The surface covered by this nanobody lay across helices, strands and loops of the proteasome lid subunit RPN8/RPN11 from Nitrobacteraceae. It offered a mixture of aromatic rings, charged side chains and exposed backbone.

The target sequence was: MELILPRKITDLLRCELRGRRNEIGGVMVAEHVGGETFRIVELSVQRSGGTAMHFVRDPEQSKAFLSDFFARTGGDYRRFNYIGEWHSHPAFEVVPSRNDIQAMYQIVEDPEVGTNFAVLVIVRLLLRKSLQMSATLFRAGLSPESVVILVEGKKSGFLSRLRGLLPRILTIGRC

The starting nanobody was: QVQLVESGGGLVQPGRSLRLSCAASGYIFNFNVAAWYRQAPGKQRELVASIVLSWLKEYADSVKGRFTISRDNGKNTVYLQMNSLKPEDTAVYYCNVPVPDYWGQGTQVTVSS

Backbone model:
Amino acid sequence: MELILPRKITDLLRCELRGRRNEIGGVMVAEHVGGETFRIVELSVQRSGGTAMHFVRDPEQSKAFLSDFFARTGGDYRRFNYIGEWHSHPAFEVVPSRNDIQAMYQIVEDPEVGTNFAVLVIVRLLLRKSLQMSATLFRAGLSPESVVILVEGKKSGFLSRLRGLLPRILTIGRC
Amino acid sequence: QVQLVESGGGLVQPGRSLRLSCAASGYIFNFNVAAWYRQAPGKQRELVASIVLSWLKEYADSVKGRFTISRDNGKNTVYLQMNSLKPEDTAVYYCNVPVPDYWGQGTQVTVSS
Repeated sequence: MELILPRKITDLLRCELRGRRNEIGGVMVAEHVGGETFRIVELSVQRSGGTAMHFVRDPEQSKAFLSDFFARTGGDYRRFNYIGEWHSHPAFEVVPSRNDIQAMYQIVEDPEVGTNFAVLVIVRLLLRKSLQMSATLFRAGLSPESVVILVEGKKSGFLSRLRGLLPRILTIGRC
Repeated sequence: QVQLVESGGGLVQPGRSLRLSCAASGYIFNFNVAAWYRQAPGKQRELVASIVLSWLKEYADSVKGRFTISRDNGKNTVYLQMNSLKPEDTAVYYCNVPVPDYWGQGTQVTVSS
């Protein structure tokens, strides 16, 4: 599985993470671009309810965001749909904690959520400009699986493959 | 490859109920959308119900209030509860998982005195 992060998304993350000591996060919606490749289109941003060590998703805020996204994409669920969650680790490595893993299995196993897979993206902003990321695929009854992150470069449509802990520095705009 | 198998069809009297099931034989990576369609003899296939995640449900006007779509992701199964059945509901019912686009073989529902 491959996850494409457009410059718009990485710029948003750098802006939202600056100066924050508490975890923030939300849900992710993506375009299915073919095969096992997805492009993130939008993130919700919940700026409250987190601590330095924990993020707790607000279900009503997430449903409102998803309903609005589905309306704006004309109900084209084959192309545009929910793909998972993201949150920040402002003081920790971008590795899912035990609690993160448990929460993700609760999501993919919960009939009230209604998804059979979800990606967890964990982000950290270092030195106020370097964005570190990891992505992990969760499926009911299966072990967690690493997701390849593809970050779009300065030139439109140019992709670079990143595996491991240190994403490349992208062109930075001010918030 | 994934196969979808419908079950629970049959012959029933008007006003009775049936519950259709659609089970996947194998893994479906993206089960976030599922739907039921039906086709009566000599008619085009029509959407009956769709479900996105567990909560965004859409129904054809002719079945609203009588039919309920639901799913069990732990079993890769989608259901159609059909209450207050009418002769006009007589059709072959197909389940669909649109990504990448899986279809079942169909199950016959006949509503007759």

Numbering ran sequentially along each chain, without an antibody scheme. At the start, the binder's first recognition loop, CDR1, lay against target N116 and F117. CDR2 covered target F70, Y77 and Y82 and reached the backbone of E112 and V113, while CDR3 met target H32 and R78. All structures and mutation effects were computed predictions, not measurements. Each design was built from the best one so far, which I call the reference, and compared with it.

## Design 1: position 99

Should V to L at position 99 be adopted, the prediction ran, the target would be held about equally tightly. This CDR3 valine had rested against target H32 and R78. The longer leucine could not be placed reliably, so its contacts remained unknown, and valine stayed.

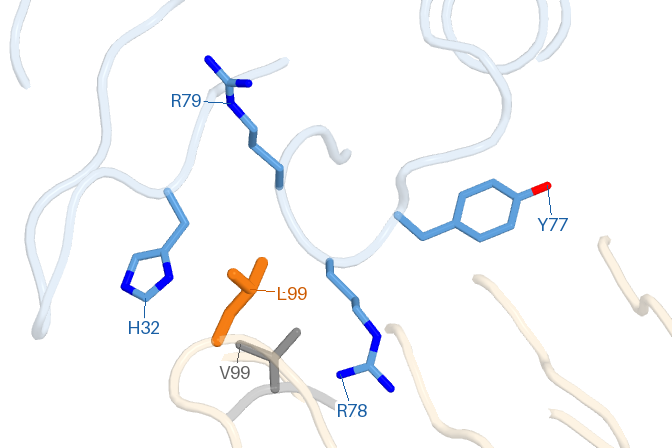
V to L at position 99, with the old side chain gray, the new one orange, and target H32, Y77, R78 and R79 blue. Only one of the repeated predictions is pictured each time, with dashes for its possible hydrogen bonds; only those that persist from model to model count as bonds in the text.

## Design 2: position 29

With F to Y at position 29, what we saw was steady predicted binding. The CDR1 ring still touched target M1, F117 and L137, but exchanged F38 for E36 and lost its backbone hydrogen bond to N116. Binder N30 also left target F117. The extra hydroxyl seemed tolerated without benefit and was not kept.

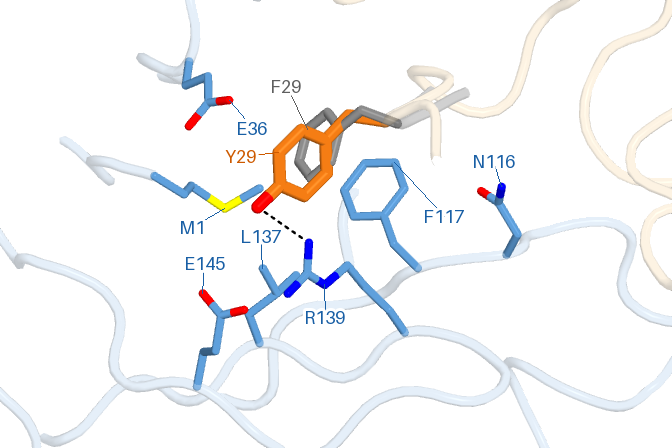
F to Y at position 29, near target M1, E36, F117 and L137.

## Design 3: position 54

S to P at position 54, placed in the reference, seemed unfavorable to modelled binding. This CDR2 serine had hydrogen bonded to the backbone of target E112 and V113. Proline lacks both a hydroxyl and a backbone NH, which may explain the loss, although its pose was uncertain.

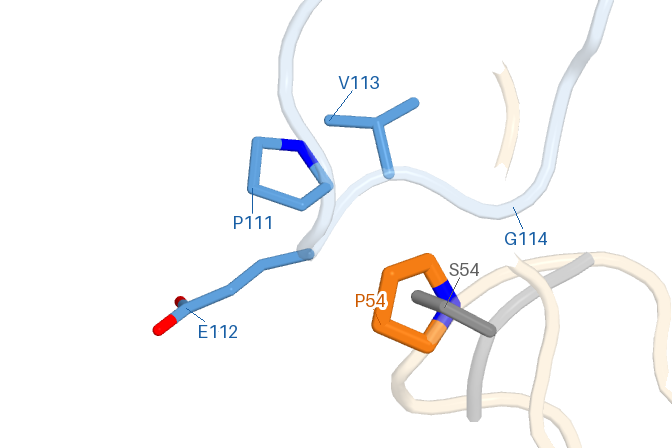
S to P at position 54, beside target E112 and V113.

## Design 4: positions 29 and 32

Were the binder to take on F to Y at position 29 and N to E at position 32, the expected result would be a loss of binding. No dependable structure emerged. Since the tyrosine alone had been neutral, suspicion fell on glutamate, which put a longer, charged side chain where asparagine had hydrogen bonded to target T115.

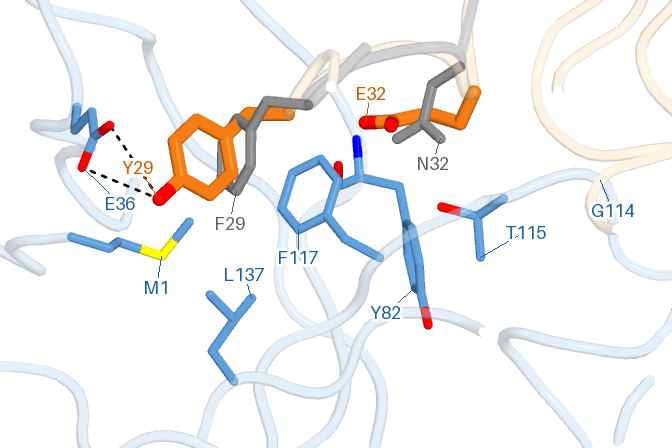
F to Y at position 29 and N to E at position 32, with target T115 and F117.

## Design 5: positions 53 and 100

I'd call L to W at position 53, with P to Y at position 100, a predicted loser for binding. The CDR2 leucine had leaned on target Y82, while the CDR3 proline had no lasting target contact. Tryptophan may have been too bulky, or proline may have shaped its loop, but the uncertain structure settled neither possibility.

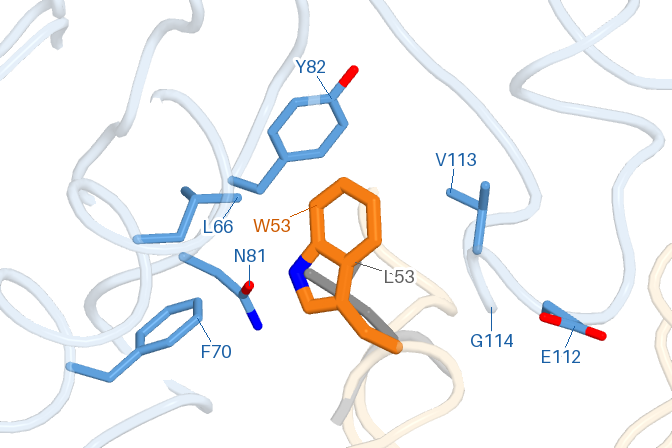
L to W at position 53, among target L66, F70 and Y82.

## Design 6: positions 30 and 52

The pairing of N to F at position 30 and V to L at position 52 greatly enhanced predicted affinity. In CDR1, asparagine had touched target F117, and phenylalanine reached E36 as well. In CDR2, leucine kept valine's contacts with target F70 and Y77 and added Y82.

Nearby, binder F31 and N32 gained hydrogen bonds to target N116 and N81 respectively, while binder F29 withdrew from target M1, F38 and F117. Larger hydrophobic side chains probably fitted the aromatic patches more fully, though neither mutation could be credited alone. Both entered the reference.

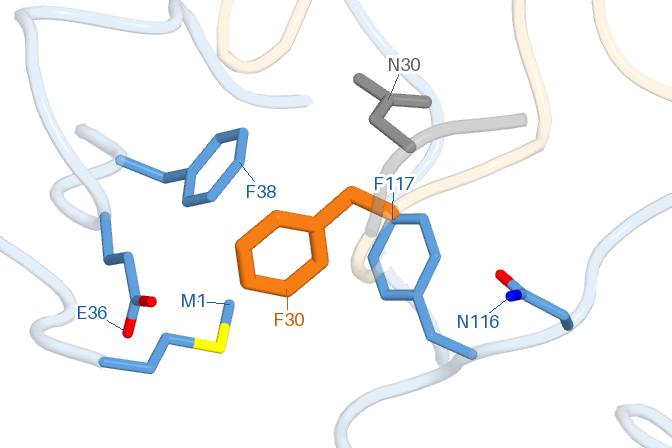
N to F at position 30, facing target E36 and F117.

## Design 7: position 58

Should E to V at position 58 be adopted, the target was expected to be held more tightly. This CDR2 glutamate had lain against target G75 and Y77. Valine touched only Y77, and binder F29 picked up target L142. Removing a charge beside the tyrosine ring plausibly made that surface easier to bury. Valine was carried forward.

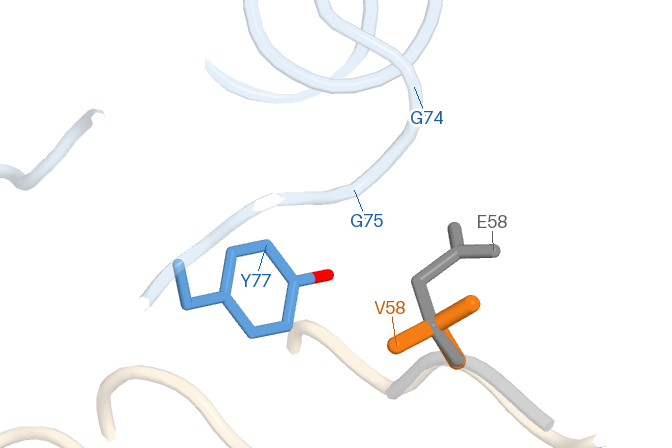
E to V at position 58, beside target G75 and Y77.

## Design 8: positions 58 and 98

When V to N at position 58 and P to L at position 98 were introduced, we saw looser modelled binding. Asparagine traded packing against target Y77 for a hydrogen bond to the backbone of G75, while leucine in CDR3 met target R78 as proline had. Binder L52 also lost target Y82. This design alone could not divide the blame.

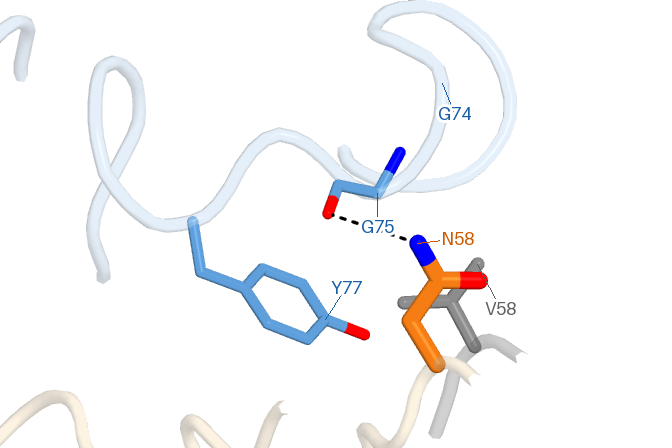
V to N at position 58, near target G75 and Y77.

## Design 9: positions 28 and 50

I to V at position 28 and S to N at position 50 together appeared highly unfavorable to predicted binding. Binder I28 had bonded through its backbone to target N116, and binder S50 had sat against target Y77. Asparagine may have crowded that ring, but without a trustworthy pose, either mutation remained suspect.

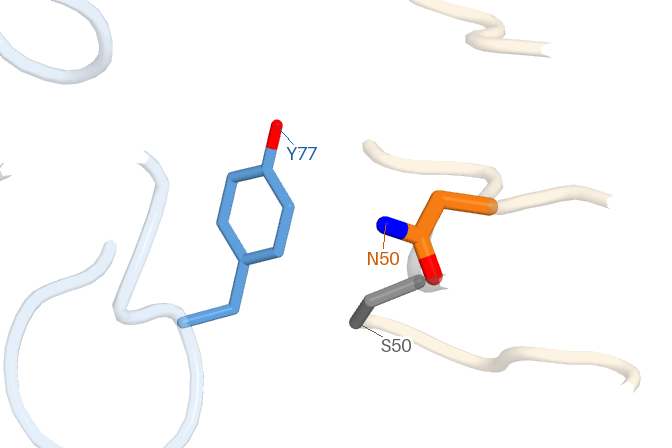
S to N at position 50, next to target Y77.

## Design 10: position 53

Were the binder to take on L to K at position 53, the computed result would be a large loss of binding. Leucine had nestled against target Y82 and T115. Lysine's placement was unresolved, but burying its charge there would probably be costly. Together with the earlier tryptophan design, this suggested a site suited to a medium-sized hydrophobic residue.

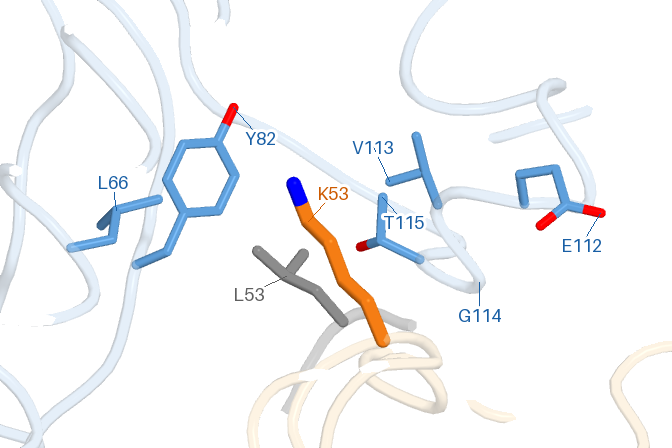
L to K at position 53, with target Y82 and T115.

## Design 11: positions 51 and 57

I'd call I to L at position 51, with K to F at position 57, a heavy loser in predicted binding. In CDR2, I51 had only grazed target Y77, and K57 had bonded to it through the binder's backbone. Those contacts did not explain so large a drop, and the new arrangement was uncertain.

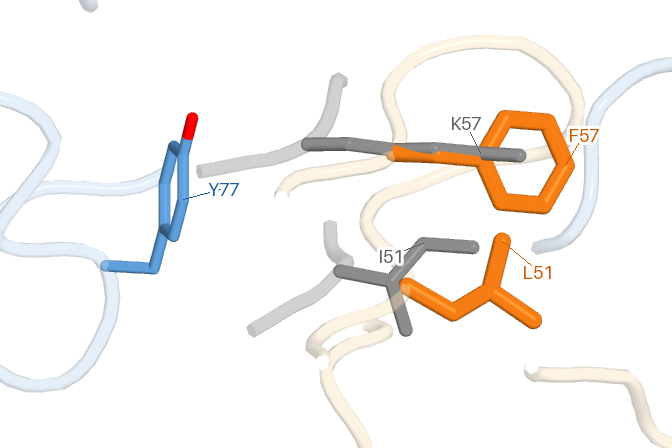
I to L at position 51 and K to F at position 57, with target Y77.

## Design 12: position 98

On its own, P to L at position 98 reduced predicted affinity. Both residues touched target R78, yet over in CDR1, hydrogen bonds to target A140 and N116 disappeared, even as CDR2 gained contacts. Proline's rigidity may have helped seat the whole binder. This mutation could therefore have accounted for the loss in design 8.

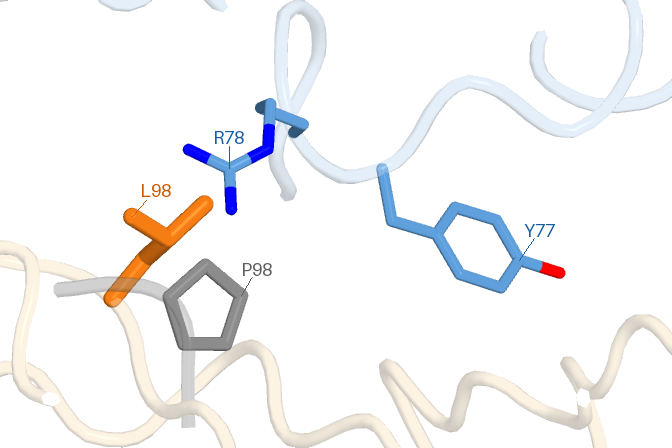
P to L at position 98, beside target Y77 and R78.

## Design 13: position 54

Should S to Y at position 54 be adopted, the target was predicted to be held far more weakly. Serine had bonded to the backbone of target E112 and V113, whereas tyrosine yielded no reliable pose. With proline also unfavorable, the likely requirement was a small hydrogen bond donor that could fit close to the target's main chain.

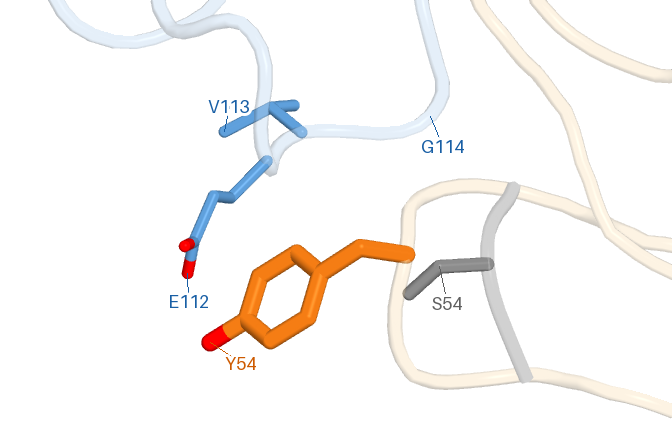
S to Y at position 54, near target E112, V113 and G114.

## Design 14: positions 28 and 52

With I to R at position 28 and L to F at position 52, we saw much looser computed binding. Binder I28 had made a backbone hydrogen bond to target N116, and binder L52 had fitted among target F70, Y77 and Y82. A rigid ring may have overfilled that cluster, but the geometry was unclear and arginine could also have been responsible.

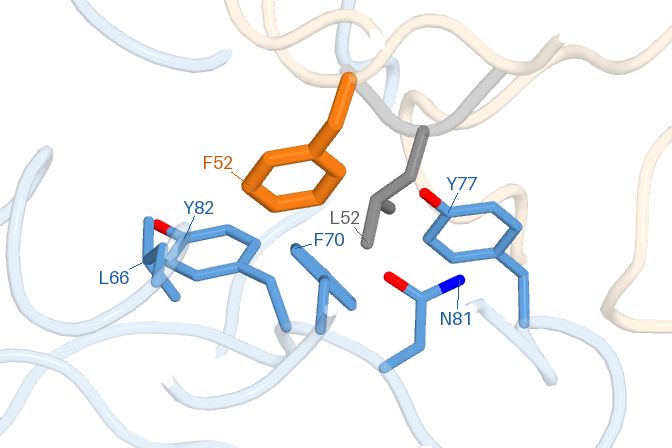
L to F at position 52, among target F70, Y77 and Y82.

## Design 15: position 58

V to T at position 58, placed in the reference, seemed inconsequential for predicted binding. Threonine replaced packing against target Y77 with hydrogen bonds to that residue and the backbone of G75, while binder L56 gained contact with the tyrosine. Apparently either small, uncharged side chain suited the site. Valine stayed.

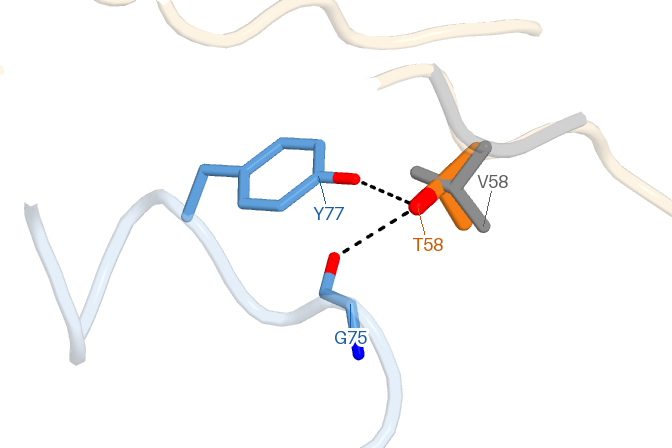
V to T at position 58, alongside target G75 and Y77.

## Design 16: positions 30 and 33

Were the binder to take on F to M at position 30 and V to L at position 33, modelled binding would weaken. Methionine kept target F117 but exchanged E36 and L137 for F38, while leucine met target Y77 as valine had. Binder F31 lost a backbone hydrogen bond to target N116, and binder S50 lost target Y77. Either the missing ring or the added bulk could have disturbed the fit.

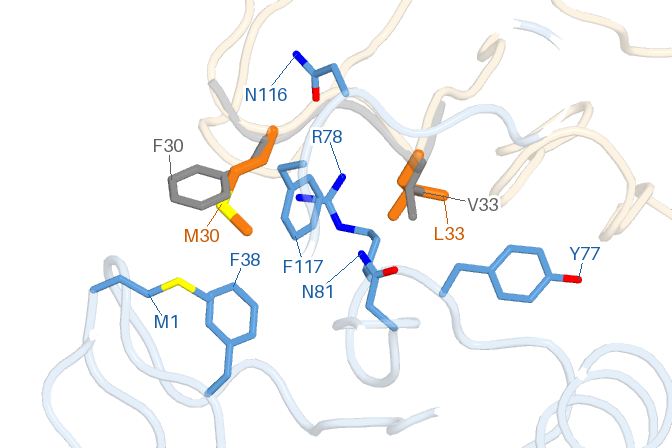
F to M at position 30 and V to L at position 33, with target F38, Y77 and F117.

## What this target asked of a binder

The best overall was design 7, predicted to bind far better than the start, with a confidently modelled interface. It carried N to F at position 30, V to L at position 52 and E to V at position 58.

Its sequence was: QVQLVESGGGLVQPGRSLRLSCAASGYIFFFNVAAWYRQAPGKQRELVASILLSWLKVYADSVKGRFTISRDNGKNTVYLQMNSLKPEDTAVYYCNVPVPDYWGQGTQVTVSS

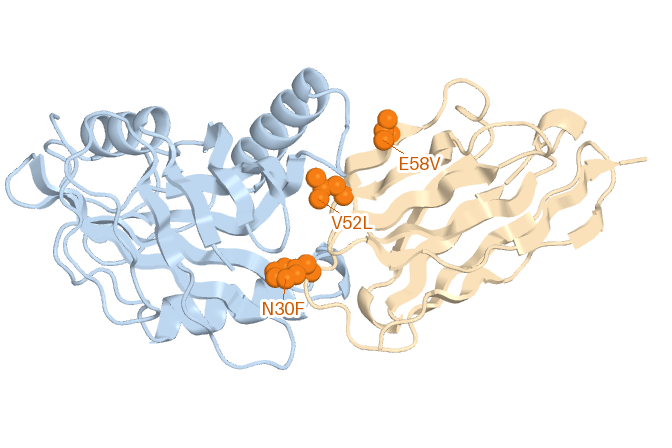
The final complex, with the target pale blue, the binder pale orange and the side chains changed from the start as orange spheres.

The predictions favored well-fitted hydrophobic side chains on the target's aromatic patches: binder F30 against target F117 and L137, and binder L52 and L53 over the cluster of target F70, Y77 and Y82. At binder position 58, beside target Y77, they preferred a small uncharged residue, valine or threonine, to glutamate.

Around that packing, the favored design kept close polar contacts. Binder S54 bonded to the backbone of target E112 and V113, the CDR1 backbone to target N116, and binder N32 to target N81 and Y82. In CDR3, P98 rested against target R78, which formed a salt bridge with binder D101.

The predictions argued against lysine at binder position 53, proline or tyrosine at 54, and leucine at 98. More tentatively, since these came from paired mutations, they discouraged a negative charge at 32 and further bulk at 50, 52 or 53.